Student: A phenylalanine sits amid a patch of helices on carboxymuconolactone decarboxylase from Sphingomonadaceae, and that patch is our nanobody's target.

The target sequence: MTDTIEGRRNLGFALMGEMMGQQFADGARAKYEAGGFAADLVDIGARNAFAEAWGRPGLDRRSRSLFTLGILFTLGFARETKYHVNIALENGLTQTEIEELIYQALVYAGYPAASQGATAIEEVFRERGLIK

The starting nanobody: QVQLVESGGGLVQPGGSLRLSCAASRSLDDFIDVGWYRQAPGKERESVASHIVGLGTNYADSVKGRFTISRDNAKNTVYLQMNSLKPEDTAVYYCTTVLWTNPRKSWGQGTQVTVSS

The two are predicted to dock like this:
């Protein structure tokens, strides 16, 4: 049941497990349940990012990954970009499609954003053995 | 590619302490997740402690208040301080990591901890 706050929280953690890995989701739930410093941030992340955005039916997860990578390229969060390249592969994007985002970002966000994105993608692809 | 080598296990009496070390083959900054699992005889592996960037540190209920995960970035080493040890803590302890660039978990070979009179 996803119509309650608790239902949305549980959906959020489930989606987190599917996209970020079960250990990540278990760690997030444990932090929320412990109730310590910034525990509410974890709850907001589960409910708002995953249940209320990633879990919405109006746009599939593949398309959401495309959009998310574009934002991360522009903001320059290198670690998060690398992690989301892996999520994009899990959500069905191909290597070719992910590379094309570099060229799209170049036009609208500029060379530094495109270059940062290209570096993050290359590091992930090399680590995964997808390129030499 | 990540190599993880655990050390510091051994035999200890109930109530005692041990400090496990895990030397990683690359910078700890390369990992989103560092942690410790354990496997007792006849049981499945279970998470004991983890530190996940953005989420902080989490412990299994059975070890809260007794175990502390920490790190030394200069030595690329993750630690597990285990205090007030109990016979039920007897297990092989494994260091684990997850890279920002690869979601597959890496495992060390494990170190035996035995808590017995």

Tutor: Every structure and binding effect we discuss is computed, and none is measured. Numbering runs sequentially along each chain, without an antibody scheme. Each variant is compared with the parent, the best design so far.

Student: Is predicted binding gained or reduced with L99F+P103Q?

Tutor: Greatly reduced. In the parent's CDR3, L99 rests against target E127 and P103 against target N86. The variant has no reliable pose, so its contacts are unknown, and neither substitution can be singled out.

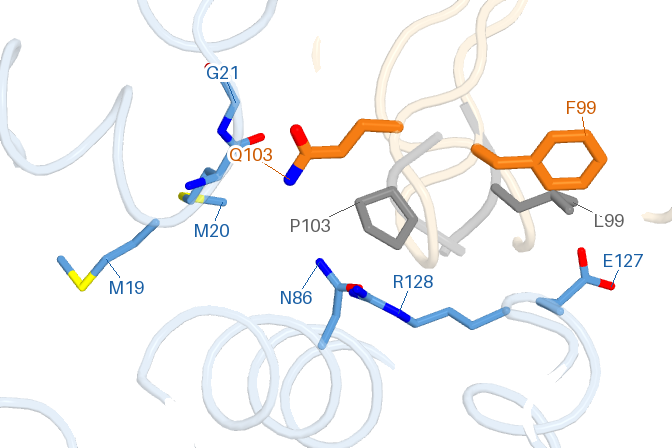
L99F+P103Q near target M20, N86 and E127, with old side chains gray, new ones orange and target residues blue. These views use one predicted model apiece and draw its polar contacts as dashes; the text counts only contacts that most of the models share.

Student: Will the target be bound less tightly after P103A alone?

Tutor: Yes, far less tightly, the prediction says, and the pose is uncertain. Proline restricts the backbone, so in this parent it may hold CDR3 in shape against target N86.

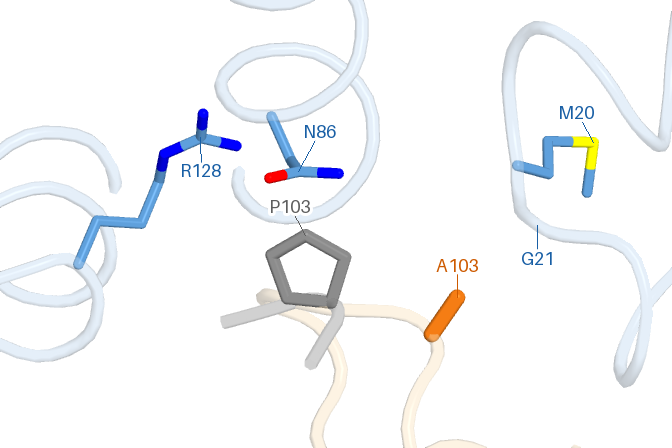
P103A near target M20, N86 and R128.

Student: Could L99D give the binder a tighter hold?

Tutor: No, a much looser predicted hold, with no dependable pose. Aspartate would put a negative charge where leucine meets target E127, so repulsion is plausible.

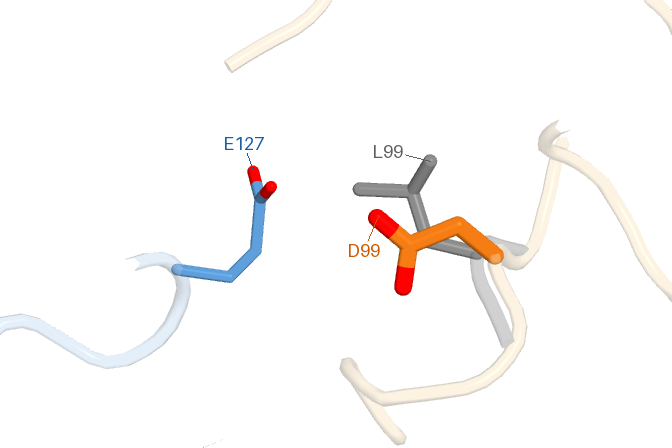
L99D beside target E127, with the variant laid onto the parent's pose.

Student: How would T101A change engagement with the target?

Tutor: It leaves predicted engagement about unchanged. This CDR3 threonine touches target K82, E123, V124 and E127. Alanine loses K82 but keeps the others, along with a backbone hydrogen bond to target N86. A new salt bridge from binder R26 to target E123 may compensate. The parent stays.

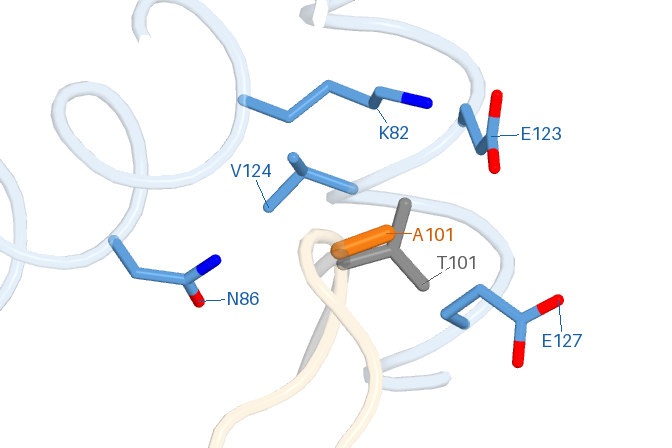
T101A among target K82, N86, E123, V124 and E127.

Student: Does R104K make this a better binder?

Tutor: No, it is predicted to be much the same, and we keep arginine. Both side chains are positive, and neither makes a steady target contact from this CDR3 position.

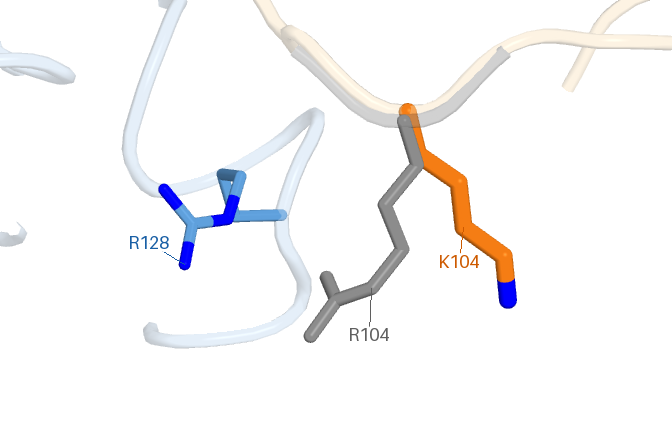
R104K near target R128.

Student: Is binding gained or reduced with W100Q?

Tutor: Sharply reduced in the prediction. The CDR3 tryptophan lies against target R79 and Y83, partners that suit a broad aromatic ring. Glutamine probably cannot replace that surface, though its pose is too uncertain to inspect.

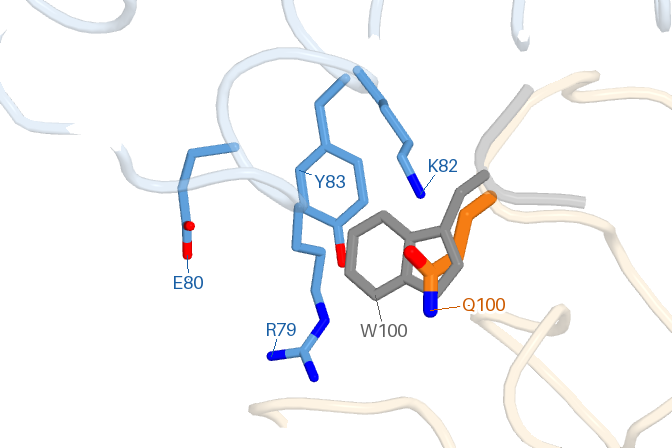
W100Q near target R79, K82 and Y83.

Student: Will the target be bound less tightly after L55F+T101S?

Tutor: Yes, less tightly, as modelled. L55 in CDR2 nestles against target F24, A28 and V42, where a ring might be crowded, while serine removes a methyl group from binder T101. With no trustworthy pose, either could be responsible.

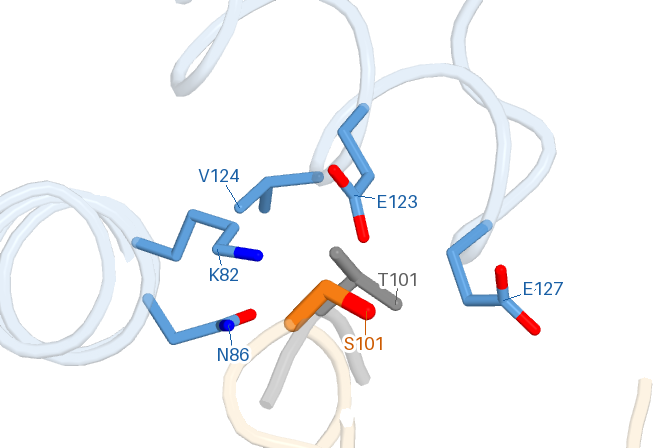
T101S among target K82, N86, E123, V124 and E127.

Student: Could D33I give a tighter hold?

Tutor: Yes, a tighter predicted hold. In CDR1, aspartate's hydrogen bond to target Q23 gives way to isoleucine packing against that residue. With target F24 next door, a nonpolar side chain may be easier to bury than a charge. This becomes the parent.

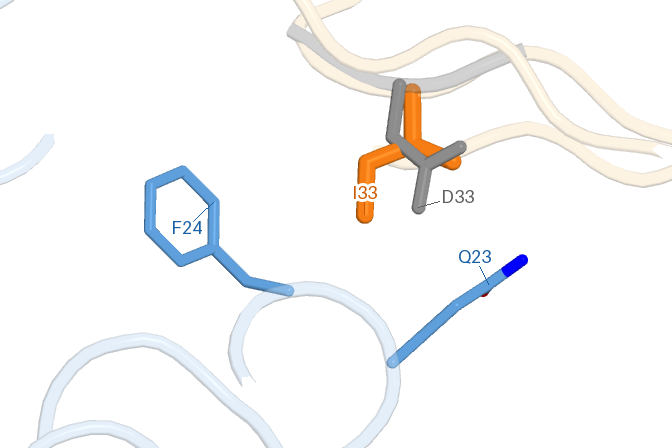
D33I beside target Q23 and F24.

Student: How would P103A change engagement in this new parent?

Tutor: It weakens predicted engagement severely. Proline's contact with target N86 is again replaced by an unresolved pose, so I33 apparently cannot make up for it.

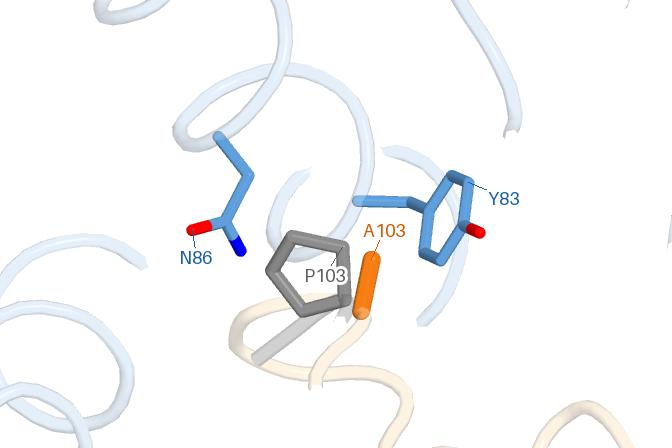
P103A near target Y83 and N86, with the variant laid onto the parent's pose.

Student: Does P103A+K105T make this a better binder?

Tutor: Yes, it does, by prediction. A103 touches target Y83 as well as N86, while T105, also in CDR3, only grazes target Q23, which lysine hydrogen-bonded. Binder Y37 gains a hydrogen bond to target D26, though binder D29 loses a salt bridge to target R79. Since P103A alone fares badly, K105T makes the difference here, perhaps by letting the loop settle differently. Both carry forward.

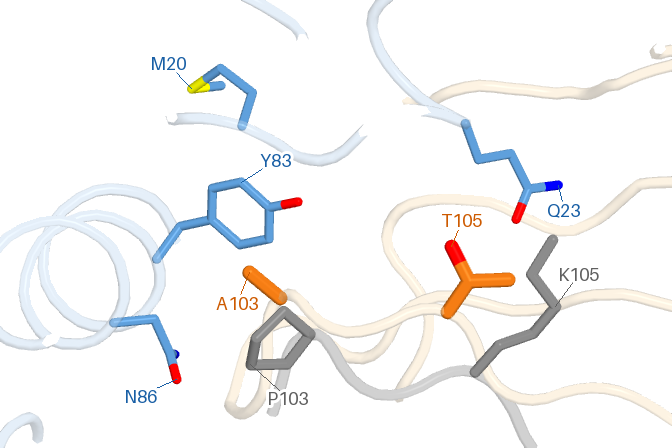
P103A+K105T near target M20, Q23, Y83 and N86.

Student: Is binding gained or reduced with I33L+T101S?

Tutor: Much reduced, as computed. Binder I33 now reaches target Q23 and F24, but leucine keeps only Q23. Serine retains the backbone bond to target N86 but loses packing against target K82, E123 and V124, and a hydrogen bond to E127. Both losses could matter, and we cannot separate them.

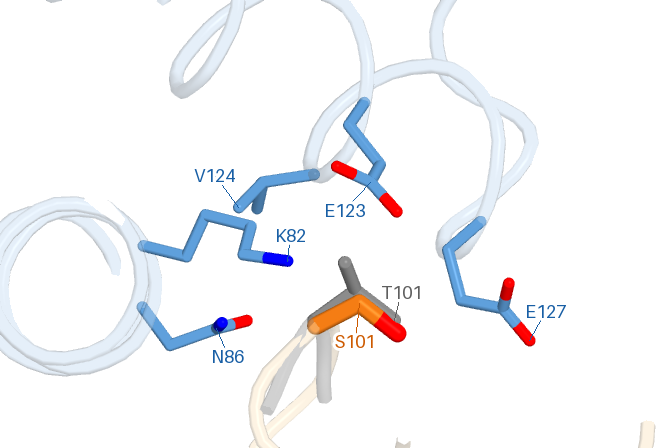
T101S beside target K82, N86, E123, V124 and E127.

Student: Will the target be bound less tightly after T57W?

Tutor: No, about equally tightly in the model. Neither residue at this CDR2 position contacts the target consistently, so the added bulk seems to go unused. The parent stands.

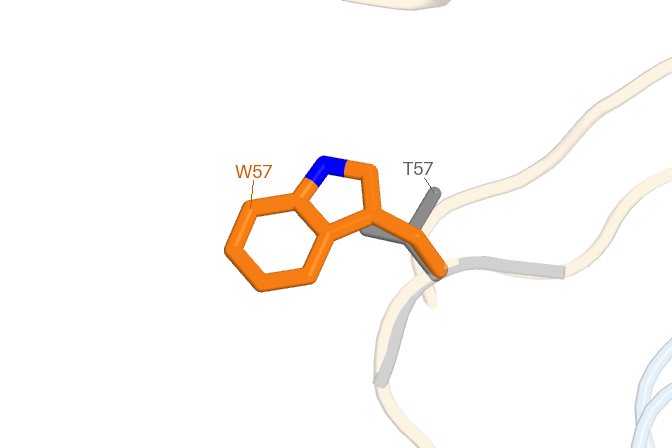
T57W, with no target residue close enough to draw.

Student: Could T96I give a tighter hold?

Tutor: No, the predicted hold stays similar. At the base of CDR3, threonine hydrogen-bonds to target Q23, which isoleucine hardly reaches. Binder W100 regains contact with target Y83, possibly offsetting the loss. We keep threonine.

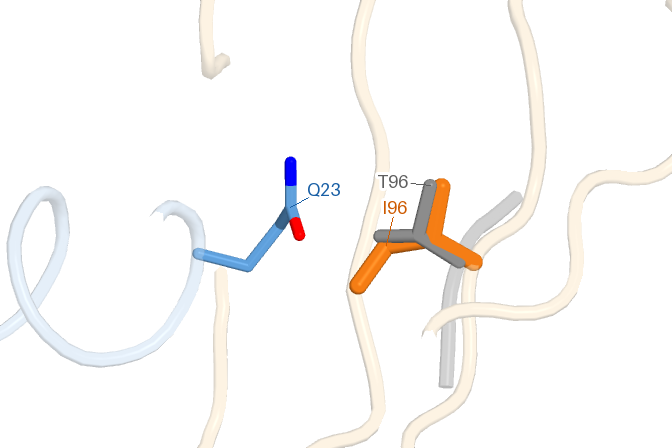
T96I beside target Q23.

Student: How would I32F change engagement?

Tutor: It strengthens predicted engagement. This CDR1 isoleucine touches target F24 and Y83, and phenylalanine keeps both while adding target M20. The larger ring probably fills this aromatic and methionine cluster more completely. It joins the parent.

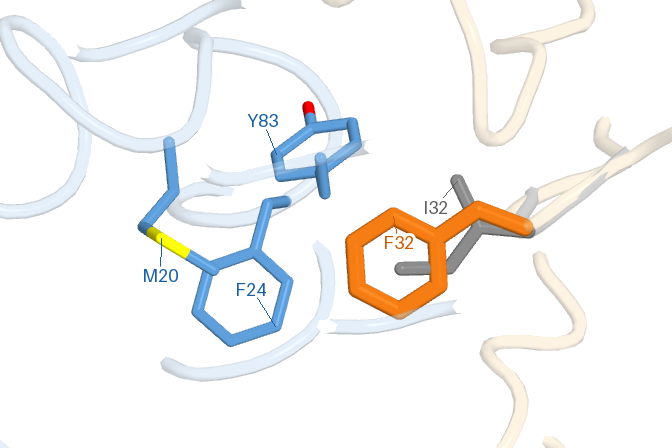
I32F among target M20, F24 and Y83.

Student: Does I33Q+N58D make this a better binder?

Tutor: No, a far worse one is predicted. Q33 still lies against target Q23 and F24, and even hydrogen-bonds to their backbone. D58 in CDR2 keeps asparagine's contact with target K31 and adds target A30. These contacts don't explain the drop. Burying polar groups may be costly, but neither substitution is isolated.

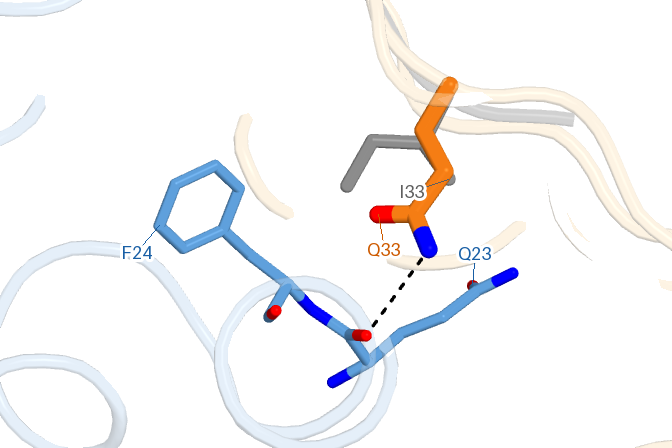
I33Q beside target Q23 and F24.

Student: Is binding gained or reduced with Y59A?

Tutor: Gained, in the prediction. Tyrosine and alanine both merely brush target A30 from CDR2, so the effect is probably indirect. Binder N58 gains contact with A30, and binder T105 gains a hydrogen bond to target Q23. The substitution is kept.

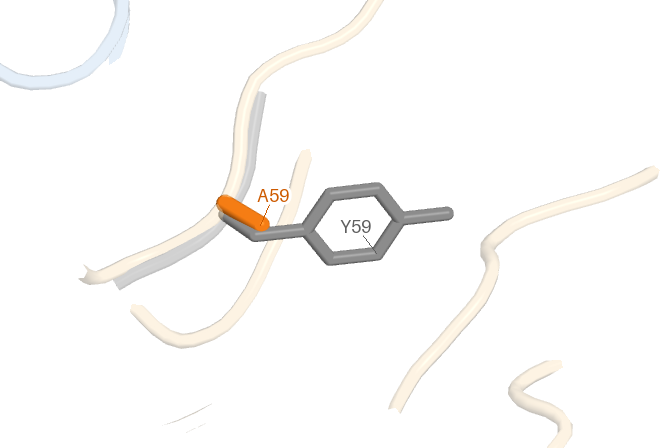
Y59A, with no target residue near enough to show.

Student: Which design is best overall?

Tutor: That last variant, carrying I32F+D33I+Y59A+P103A+K105T. It is predicted to bind far better than the starting nanobody, and its modelled interface is confident.

Its sequence: QVQLVESGGGLVQPGGSLRLSCAASRSLDDFFIVGWYRQAPGKERESVASHIVGLGTNAADSVKGRFTISRDNAKNTVYLQMNSLKPEDTAVYYCTTVLWTNARTSWGQGTQVTVSS

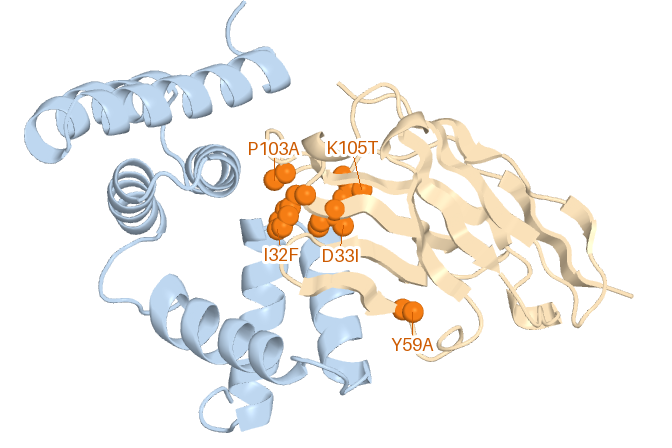
The final complex, with the target pale blue, the binder pale orange and side chains that differ from the start as orange spheres.

Student: So what does this target want from a binder?

Tutor: The predictions favor nonpolar cover around target F24: phenylalanine at binder position 32, also reaching target M20 and Y83, and isoleucine at 33, with binder I52 and L55 alongside. In CDR3, they favor tryptophan at 100 against target R79, and leucine at 99 against target E127. Position 101 takes threonine or alanine, both bonding through the backbone to target N86. Alanine is preferred to tyrosine at 59, while extra bulk at 57 brings nothing.

They argue against aspartate at binder position 33 or 99, glutamine at 100, and alanine at 103 unless threonine accompanies it at 105. Serine at 101, phenylalanine at 55, leucine or glutamine at 33, aspartate at 58, phenylalanine at 99 and glutamine at 103 appear only in losing pairs, so they are suspect without being individually ruled out.